# A nanobody against a Cytophagales lipocalin-like protein

This site asks a binder to cover greasy side chains without stranding the charges around them. The target, a lipocalin-like domain-containing protein from Cytophagales, presents proline, phenylalanine and isoleucine alongside a histidine, several acidic residues and arginines. Burying nonpolar surface is generally favorable, while taking water away from a charge is costly unless a partner replaces it.

Target sequence: MKSFKKQLASVALGVLSLLSACDSPELAQIDAPLVGTWQLDAVTYGLTGITVRGDSLPFTESREYTTEGTFTIKHEERMIETGTFYTGRNSTGLLYQEAVYYPQDTTYQAYEVSSEGRLYLYERSAQGAVLADGATYEYKRQ

Starting nanobody (VHH): DVQLQESGGGLVQAGGSLRLSCAASGSTSSIADMGWWRQAPGKEREFVARIFTDGDAKLADSVKGRFTISIDSAENTLALQMNRLKPEDTAVYYCFAYARRLYWGQGTQVTVSS

In silico complex, binder last:
Amino acid sequence: MKSFKKQLASVALGVLSLLSACDSPELAQIDAPLVGTWQLDAVTYGLTGITVRGDSLPFTESREYTTEGTFTIKHEERMIETGTFYTGRNSTGLLYQEAVYYPQDTTYQAYEVSSEGRLYLYERSAQGAVLADGATYEYKRQ
Amino acid sequence: DVQLQESGGGLVQAGGSLRLSCAASGSTSSIADMGWWRQAPGKEREFVARIFTDGDAKLADSVKGRFTISIDSAENTLALQMNRLKPEDTAVYYCFAYARRLYWGQGTQVTVSS
């Protein structure tokens, strides 16, 4: 029995693929409300409290967070960053209760998805730190 | 972290030219794009120009044909060449950089007299 399962890694049969998918712990650490594509709508600067929208934004931005634990960030429809993420409790206990973690550079963003389908992300920083004057980025679901 | 320092602001007569610079230092390898905002007294901040590190640029309609943005990726120095200046270009000009998050400079004053 070992030979057939191992030798075929039997990509032709979905059974082995299903087993691999079931062993993906990053899927278990992905908050469903975050999944999807988000378009930047506003930035509120922490120091002044001023909110900038629309044509006053320095760029257009979209973000995608997938069920597979990958993210993509685009500015002006140009991919500027991709990587992996996971979600969990915000370990700092400040701002929002949830956080998205970016393990490749050990950074995170506290976030909240509102009942109206808006995403609020706090300024990205080193895991465990909170920027005192960080901005809040507000997205609508695309 | 990224630090941004603007320079090159000043007083210039209408029709004149000015070149702004912005030097980036710190963790600059992750910079994806840089640009300029401006804010005139009593007005909202206004996008001026943005450039990706490979030179792909966008300018606001109000400055197209007059301003040019450029970046020296090796030195992480952003420039804004401002030609045919008008009094309405009078503002504080802010450099920004995106490197996984948005960074701002402290601004440099540009004053265009008639």

All structures and outcomes here are computed rather than measured, so real binding may differ. Numbering runs sequentially along each chain, without an antibody scheme.

At the start, the binder's CDR2 faces target E76 and R78, while its CDR3 reaches from target F59 across to E81 and R124. The binder's CDR1 meets target H75 and I80, and its framework aromatics cover target Y45, V52 and P58. Each variant makes one swap in the reference, meaning the best design so far, and is compared with it.

## 1. L to P at position 102

If L is swapped for P here, binding is likely to be better. In CDR3, binder L102 rests on target P58 and F59, whereas proline sits against F59 and Y137. Elsewhere, binder E44 gains a hydrogen bond to target S56, and binder R50 gains one to the backbone of target P58, plus a salt bridge to target E76. Binder W37 and W104 leave target Y45, and binder F96 leaves target P58.

Proline restricts the backbone and may settle the loop in a way that favors these polar contacts. This variant becomes the reference.

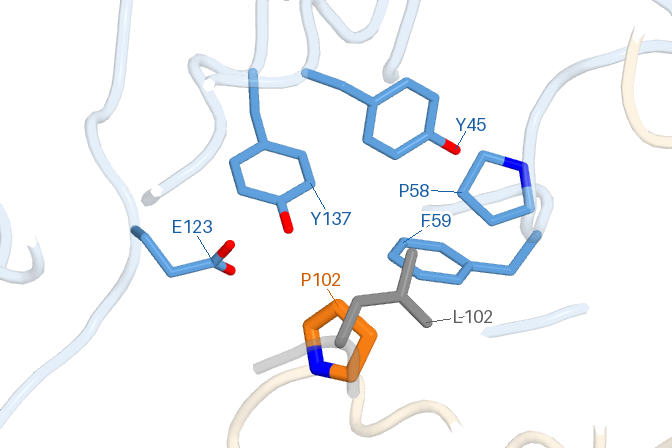
L to P at binder position 102, with the old side chain gray, the new one orange, and target residues including P58, F59 and Y137 blue. These views use one predicted model apiece and draw its polar contacts as dashes; the text counts only contacts that most of the models share.

## 2. F to D at position 52

The F to D variant's affinity probably sinks far below the reference. Binder F52, in CDR2, lies against target E76 and R78. Aspartate forms a salt bridge with R78 but gives up E76. Binder R50 also loses its hydrogen bond to target P58, while binder F96 regains contact there. The new charge pair apparently cannot replace a broad ring, and the acidic target E76 may be an unwelcome neighbor. F52 stays.

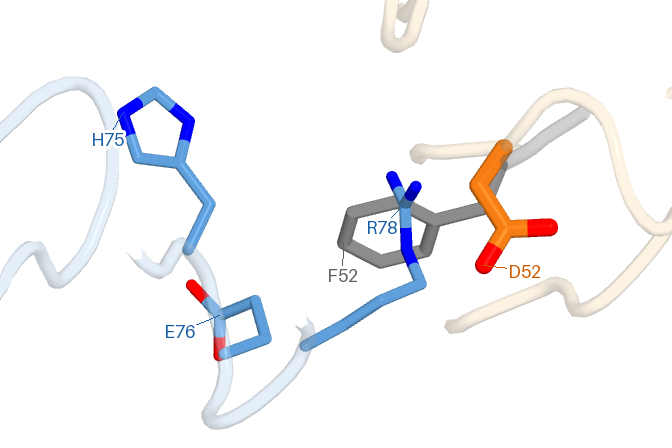
F to D at binder position 52, with target H75, E76 and R78.

## 3. D to E at position 54

In summary, D to E moves predicted binding in neither direction. Binder D54 in CDR2 makes a salt bridge with target R78, which glutamate preserves while adding some packing against the same arginine. The charge seems to matter more than the length of its tether. The reference keeps D54.

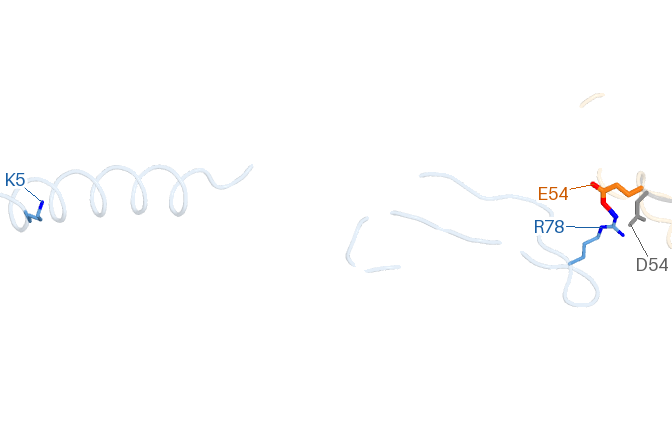
D to E at binder position 54, with target K5 and R78.

## 4. F to W at position 52

As I read the prediction, F to W is a gain for binding. Both rings lie against target E76 and R78, so the contacts alone do not explain the difference. Plausibly, the larger, more electron-rich indole covers these side chains better and suits the arginine's positive charge. W52 joins P102 in the reference.

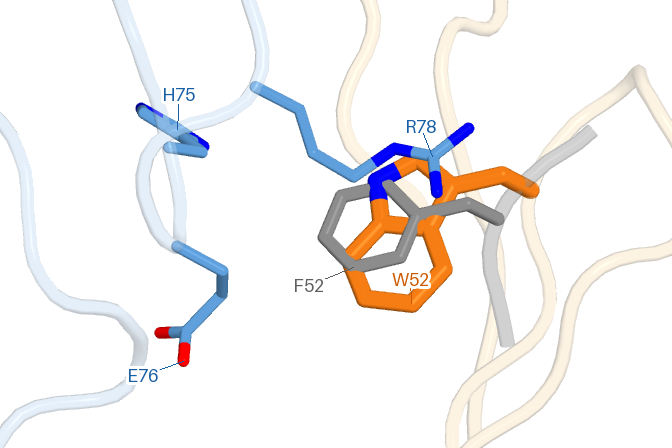
F to W at binder position 52, with target H75, E76 and R78.

## 5. W to E at position 52

The binding outlook for W to E is likely to be strongly negative. Glutamate pairs with target R78 but loses the ring's contact with target E76, and binder D54 loses its own salt bridge to R78. The new acid may simply compete for an arginine that already has partners. Together with the aspartate variant, this suggests a need for aromatic surface here. W52 is retained.

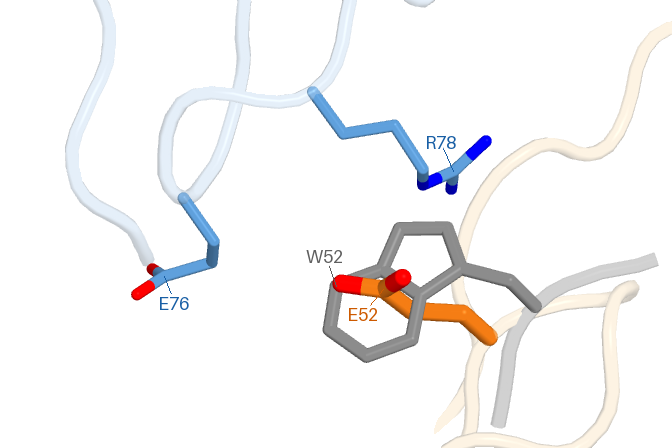
W to E at binder position 52, with target E76 and R78.

## 6. P to G at position 102

With P swapped for G, this binder is predicted to grip the target far worse. Proline nestles against target F59 and Y137, while glycine only grazes target E123 and Y137. Removing the ring takes away nonpolar surface and frees the backbone, and either could account for the loss. The reference keeps P102.

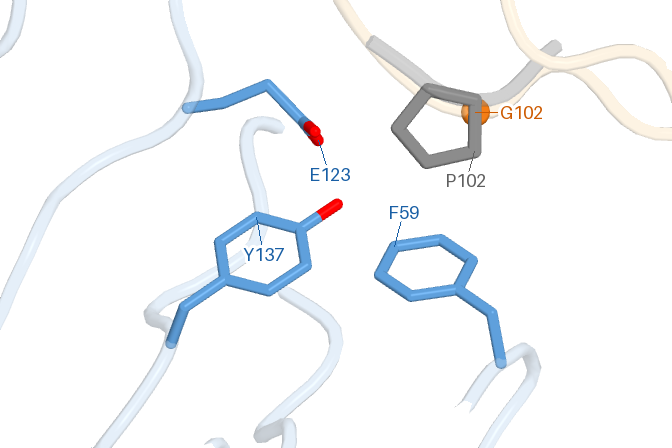
P to G at binder position 102, with target F59, E123 and Y137.

## 7. R to K at position 100

If R becomes K, binding is likely to be comparable. Either side chain at this CDR3 position forms salt bridges with target E81 and D105 and lies along target R124, close to its like charge. A long, positively charged side chain appears sufficient, with no special need for arginine's guanidinium group. R100 stays.

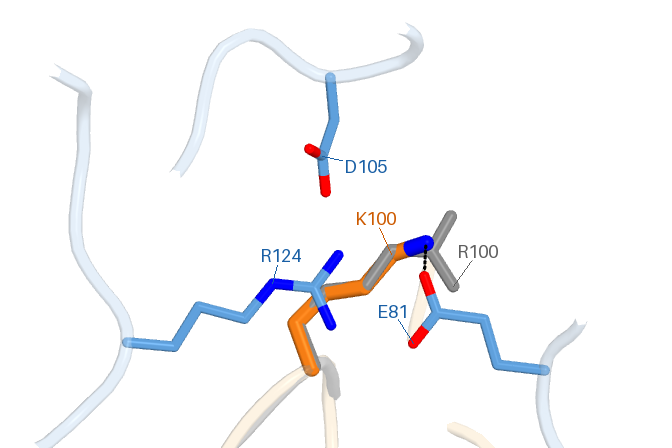
R to K at binder position 100, with target E81, D105 and R124.

## 8. D to K at position 56

The D to K variant's affinity probably falls below the reference. Binder D56 in CDR2 forms a salt bridge with target R78, which lysine hardly reaches. Reversing the charge removes an attraction and may add repulsion from the arginine. D56 is kept.

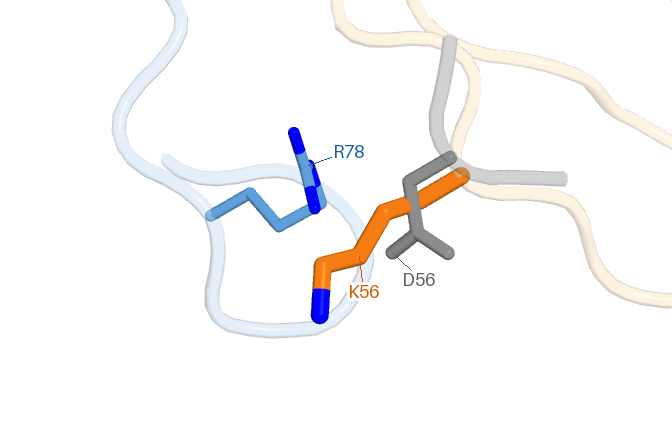
D to K at binder position 56, with target R78.

## 9. Y to F at position 98

For Y to F, the direction of predicted binding is steeply downward. Binder Y98 in CDR3 sits among target F59, H75 and I80. The phenylalanine variant cannot be placed reliably on the target, so there are no new contacts to compare. Only the hydroxyl is removed, which suggests that it supplies an important polar interaction. The reference retains Y98.

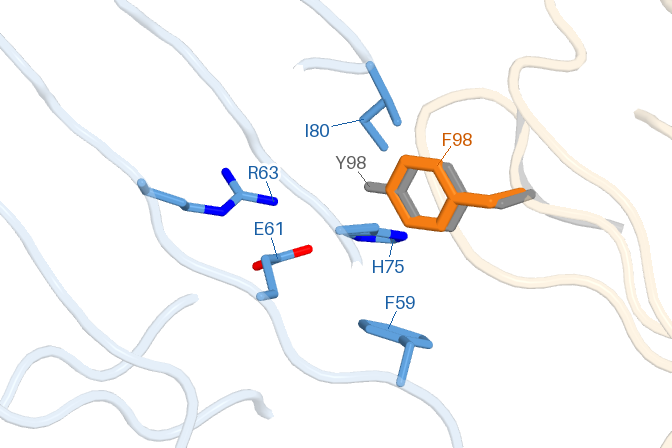
Y to F at binder position 98, with target F59, E61, R63, H75 and I80.

## 10. R to D at position 100

The way I see it, R to D is a large predicted loss for binding. Binder R100 pairs with target E81 and D105, but with aspartate the arrangement of the complex becomes uncertain. An acid facing those acids is the likely trouble, even with the positive target R124 nearby. This reading also fits the tolerance for lysine. R100 remains.

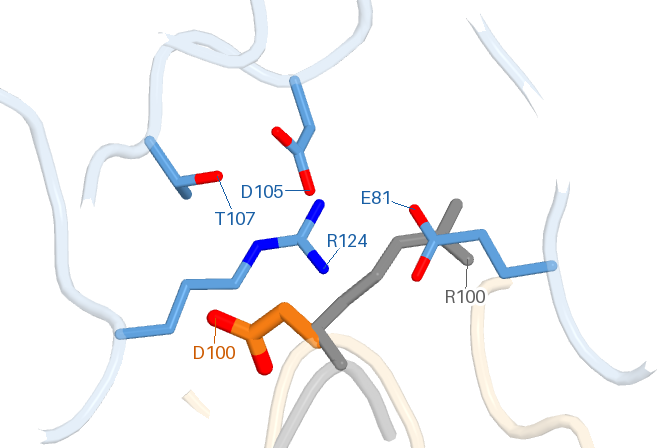
R to D at binder position 100, with target E81, D105, T107 and R124.

## 11. D to Y at position 33

For D to Y, the binding outlook is likely positive. In the reference, binder D33 of CDR1 only brushes target H75, although it makes a hydrogen bond there in the starting design. Tyrosine both hydrogen bonds to H75 and leans against it. Binder W52 also gains contact with target I80, while binder R50 loses its hydrogen bond to target P58 and its packing against target E76.

A ring with a polar tip plausibly suits histidine, which is itself both aromatic and polar. Y33 is carried forward with W52 and P102.

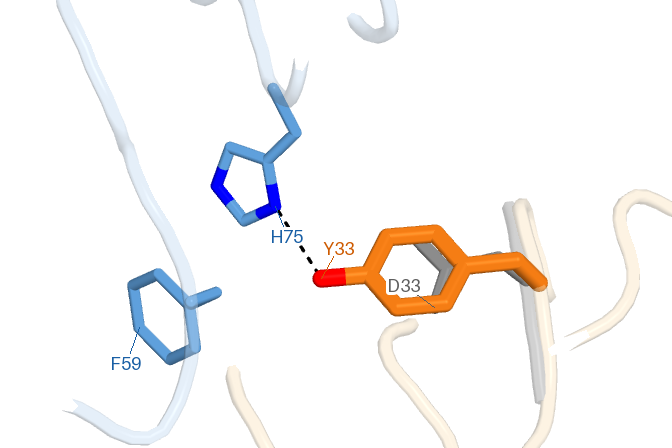
D to Y at binder position 33, with target F59 and H75.

## 12. P to W at position 102

With P swapped for W, the binder is expected to hold the target far less well. Tryptophan keeps proline's contacts with target F59 and Y137 and adds H75. Binder W37, F47 and W104 also pick up target V52, P58 and Y45, respectively. However, binder F96 and Y98 both come off target F59, and binder R50 loses its salt bridge with target E76.

The bulky ring seems to win its contacts by displacing more valuable ones. P102 stays.

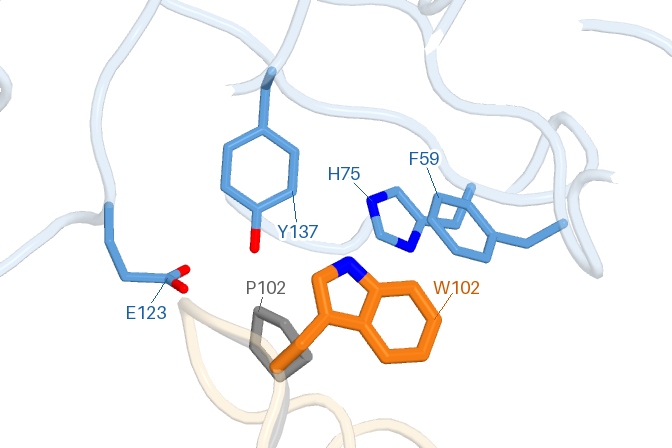
P to W at binder position 102, with target F59, H75, E123 and Y137.

## 13. Y to I at position 33

If Y is replaced by I, binding is likely to be much poorer. Binder Y33 offers target H75 a flat face and a hydrogen bond, and branched, aliphatic isoleucine can supply neither. No dependable bound arrangement emerges for this variant, so that explanation rests on chemistry alone. The reference keeps Y33.

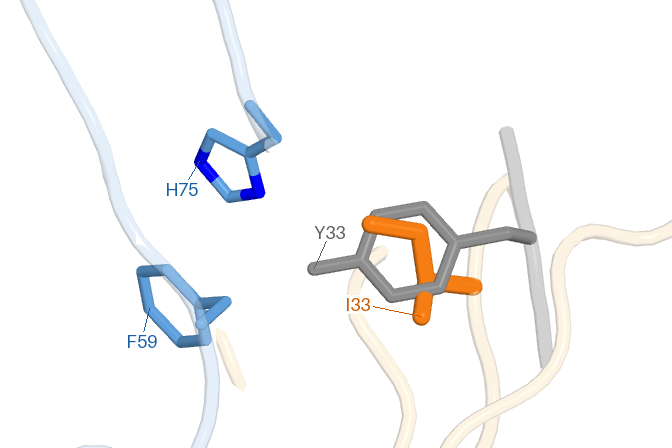
Y to I at binder position 33, with target F59 and H75.

## 14. T to N at position 53

The T to N variant's affinity probably stays level with the reference. Although this CDR2 position lies between binder W52 and D54, neither threonine nor asparagine makes lasting contact with the target, which likely explains the indifference. T53 is retained.

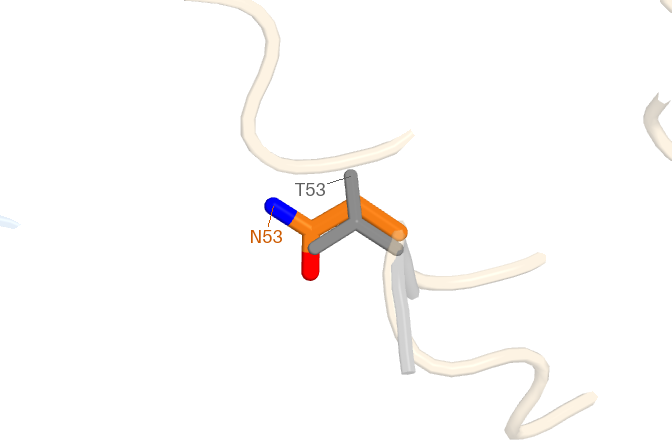
T to N at binder position 53, with no target residue near enough to be drawn.

## 15. Y to Q at position 33

In short, Y to Q sends predicted binding downward. Glutamine only skims target H75, without tyrosine's hydrogen bond or close packing. The loss is milder than with isoleucine, perhaps because a flexible polar side chain is easier to accommodate beside histidine. Y33 stays.

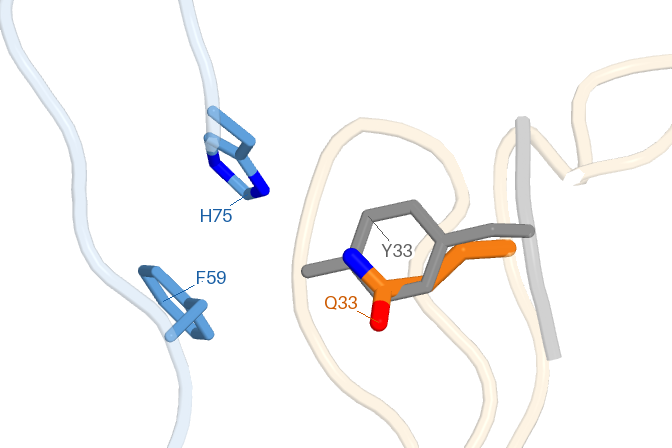
Y to Q at binder position 33, with target F59 and H75.

## The final design and what the target wants

The best design overall carries D to Y at position 33, F to W at position 52 and L to P at position 102. Its predicted binding is far better than that of the starting nanobody, and its interface is modelled with confidence.

Final sequence: DVQLQESGGGLVQAGGSLRLSCAASGSTSSIAYMGWWRQAPGKEREFVARIWTDGDAKLADSVKGRFTISIDSAENTLALQMNRLKPEDTAVYYCFAYARRPYWGQGTQVTVSS

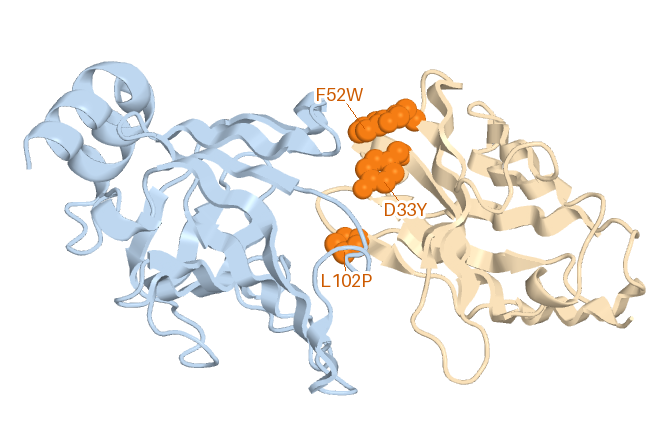
The whole final complex, with the target pale blue, the binder pale orange, and the changed binder side chains Y33, W52 and P102 as orange spheres.

The predictions favor an aromatic center over target F59, H75 and I80. Binder Y33 hydrogen bonds to target H75, and binder W52 spreads across target H75, R78 and I80. In the final complex, binder Y98 also hydrogen bonds to target E61, a plausible reason why phenylalanine serves so poorly. Beside these rings, binder position 102 does best with compact, rigid proline against target F59 and Y137.

Around that center, the predictions favor complementary charges: acids at binder positions 54 and 56 for target R78, and arginine or lysine at binder position 100 for target E81 and D105. On the binder, position 54 accepts either acid, and position 53 accepts threonine or asparagine.

The binder swaps that the predictions argue against are an acid at 52, reversed charge at 56 or 100, isoleucine or glutamine at 33, loss of the hydroxyl at 98, and glycine or tryptophan at 102. A new salt bridge or a larger side chain has to be weighed against the contacts it displaces.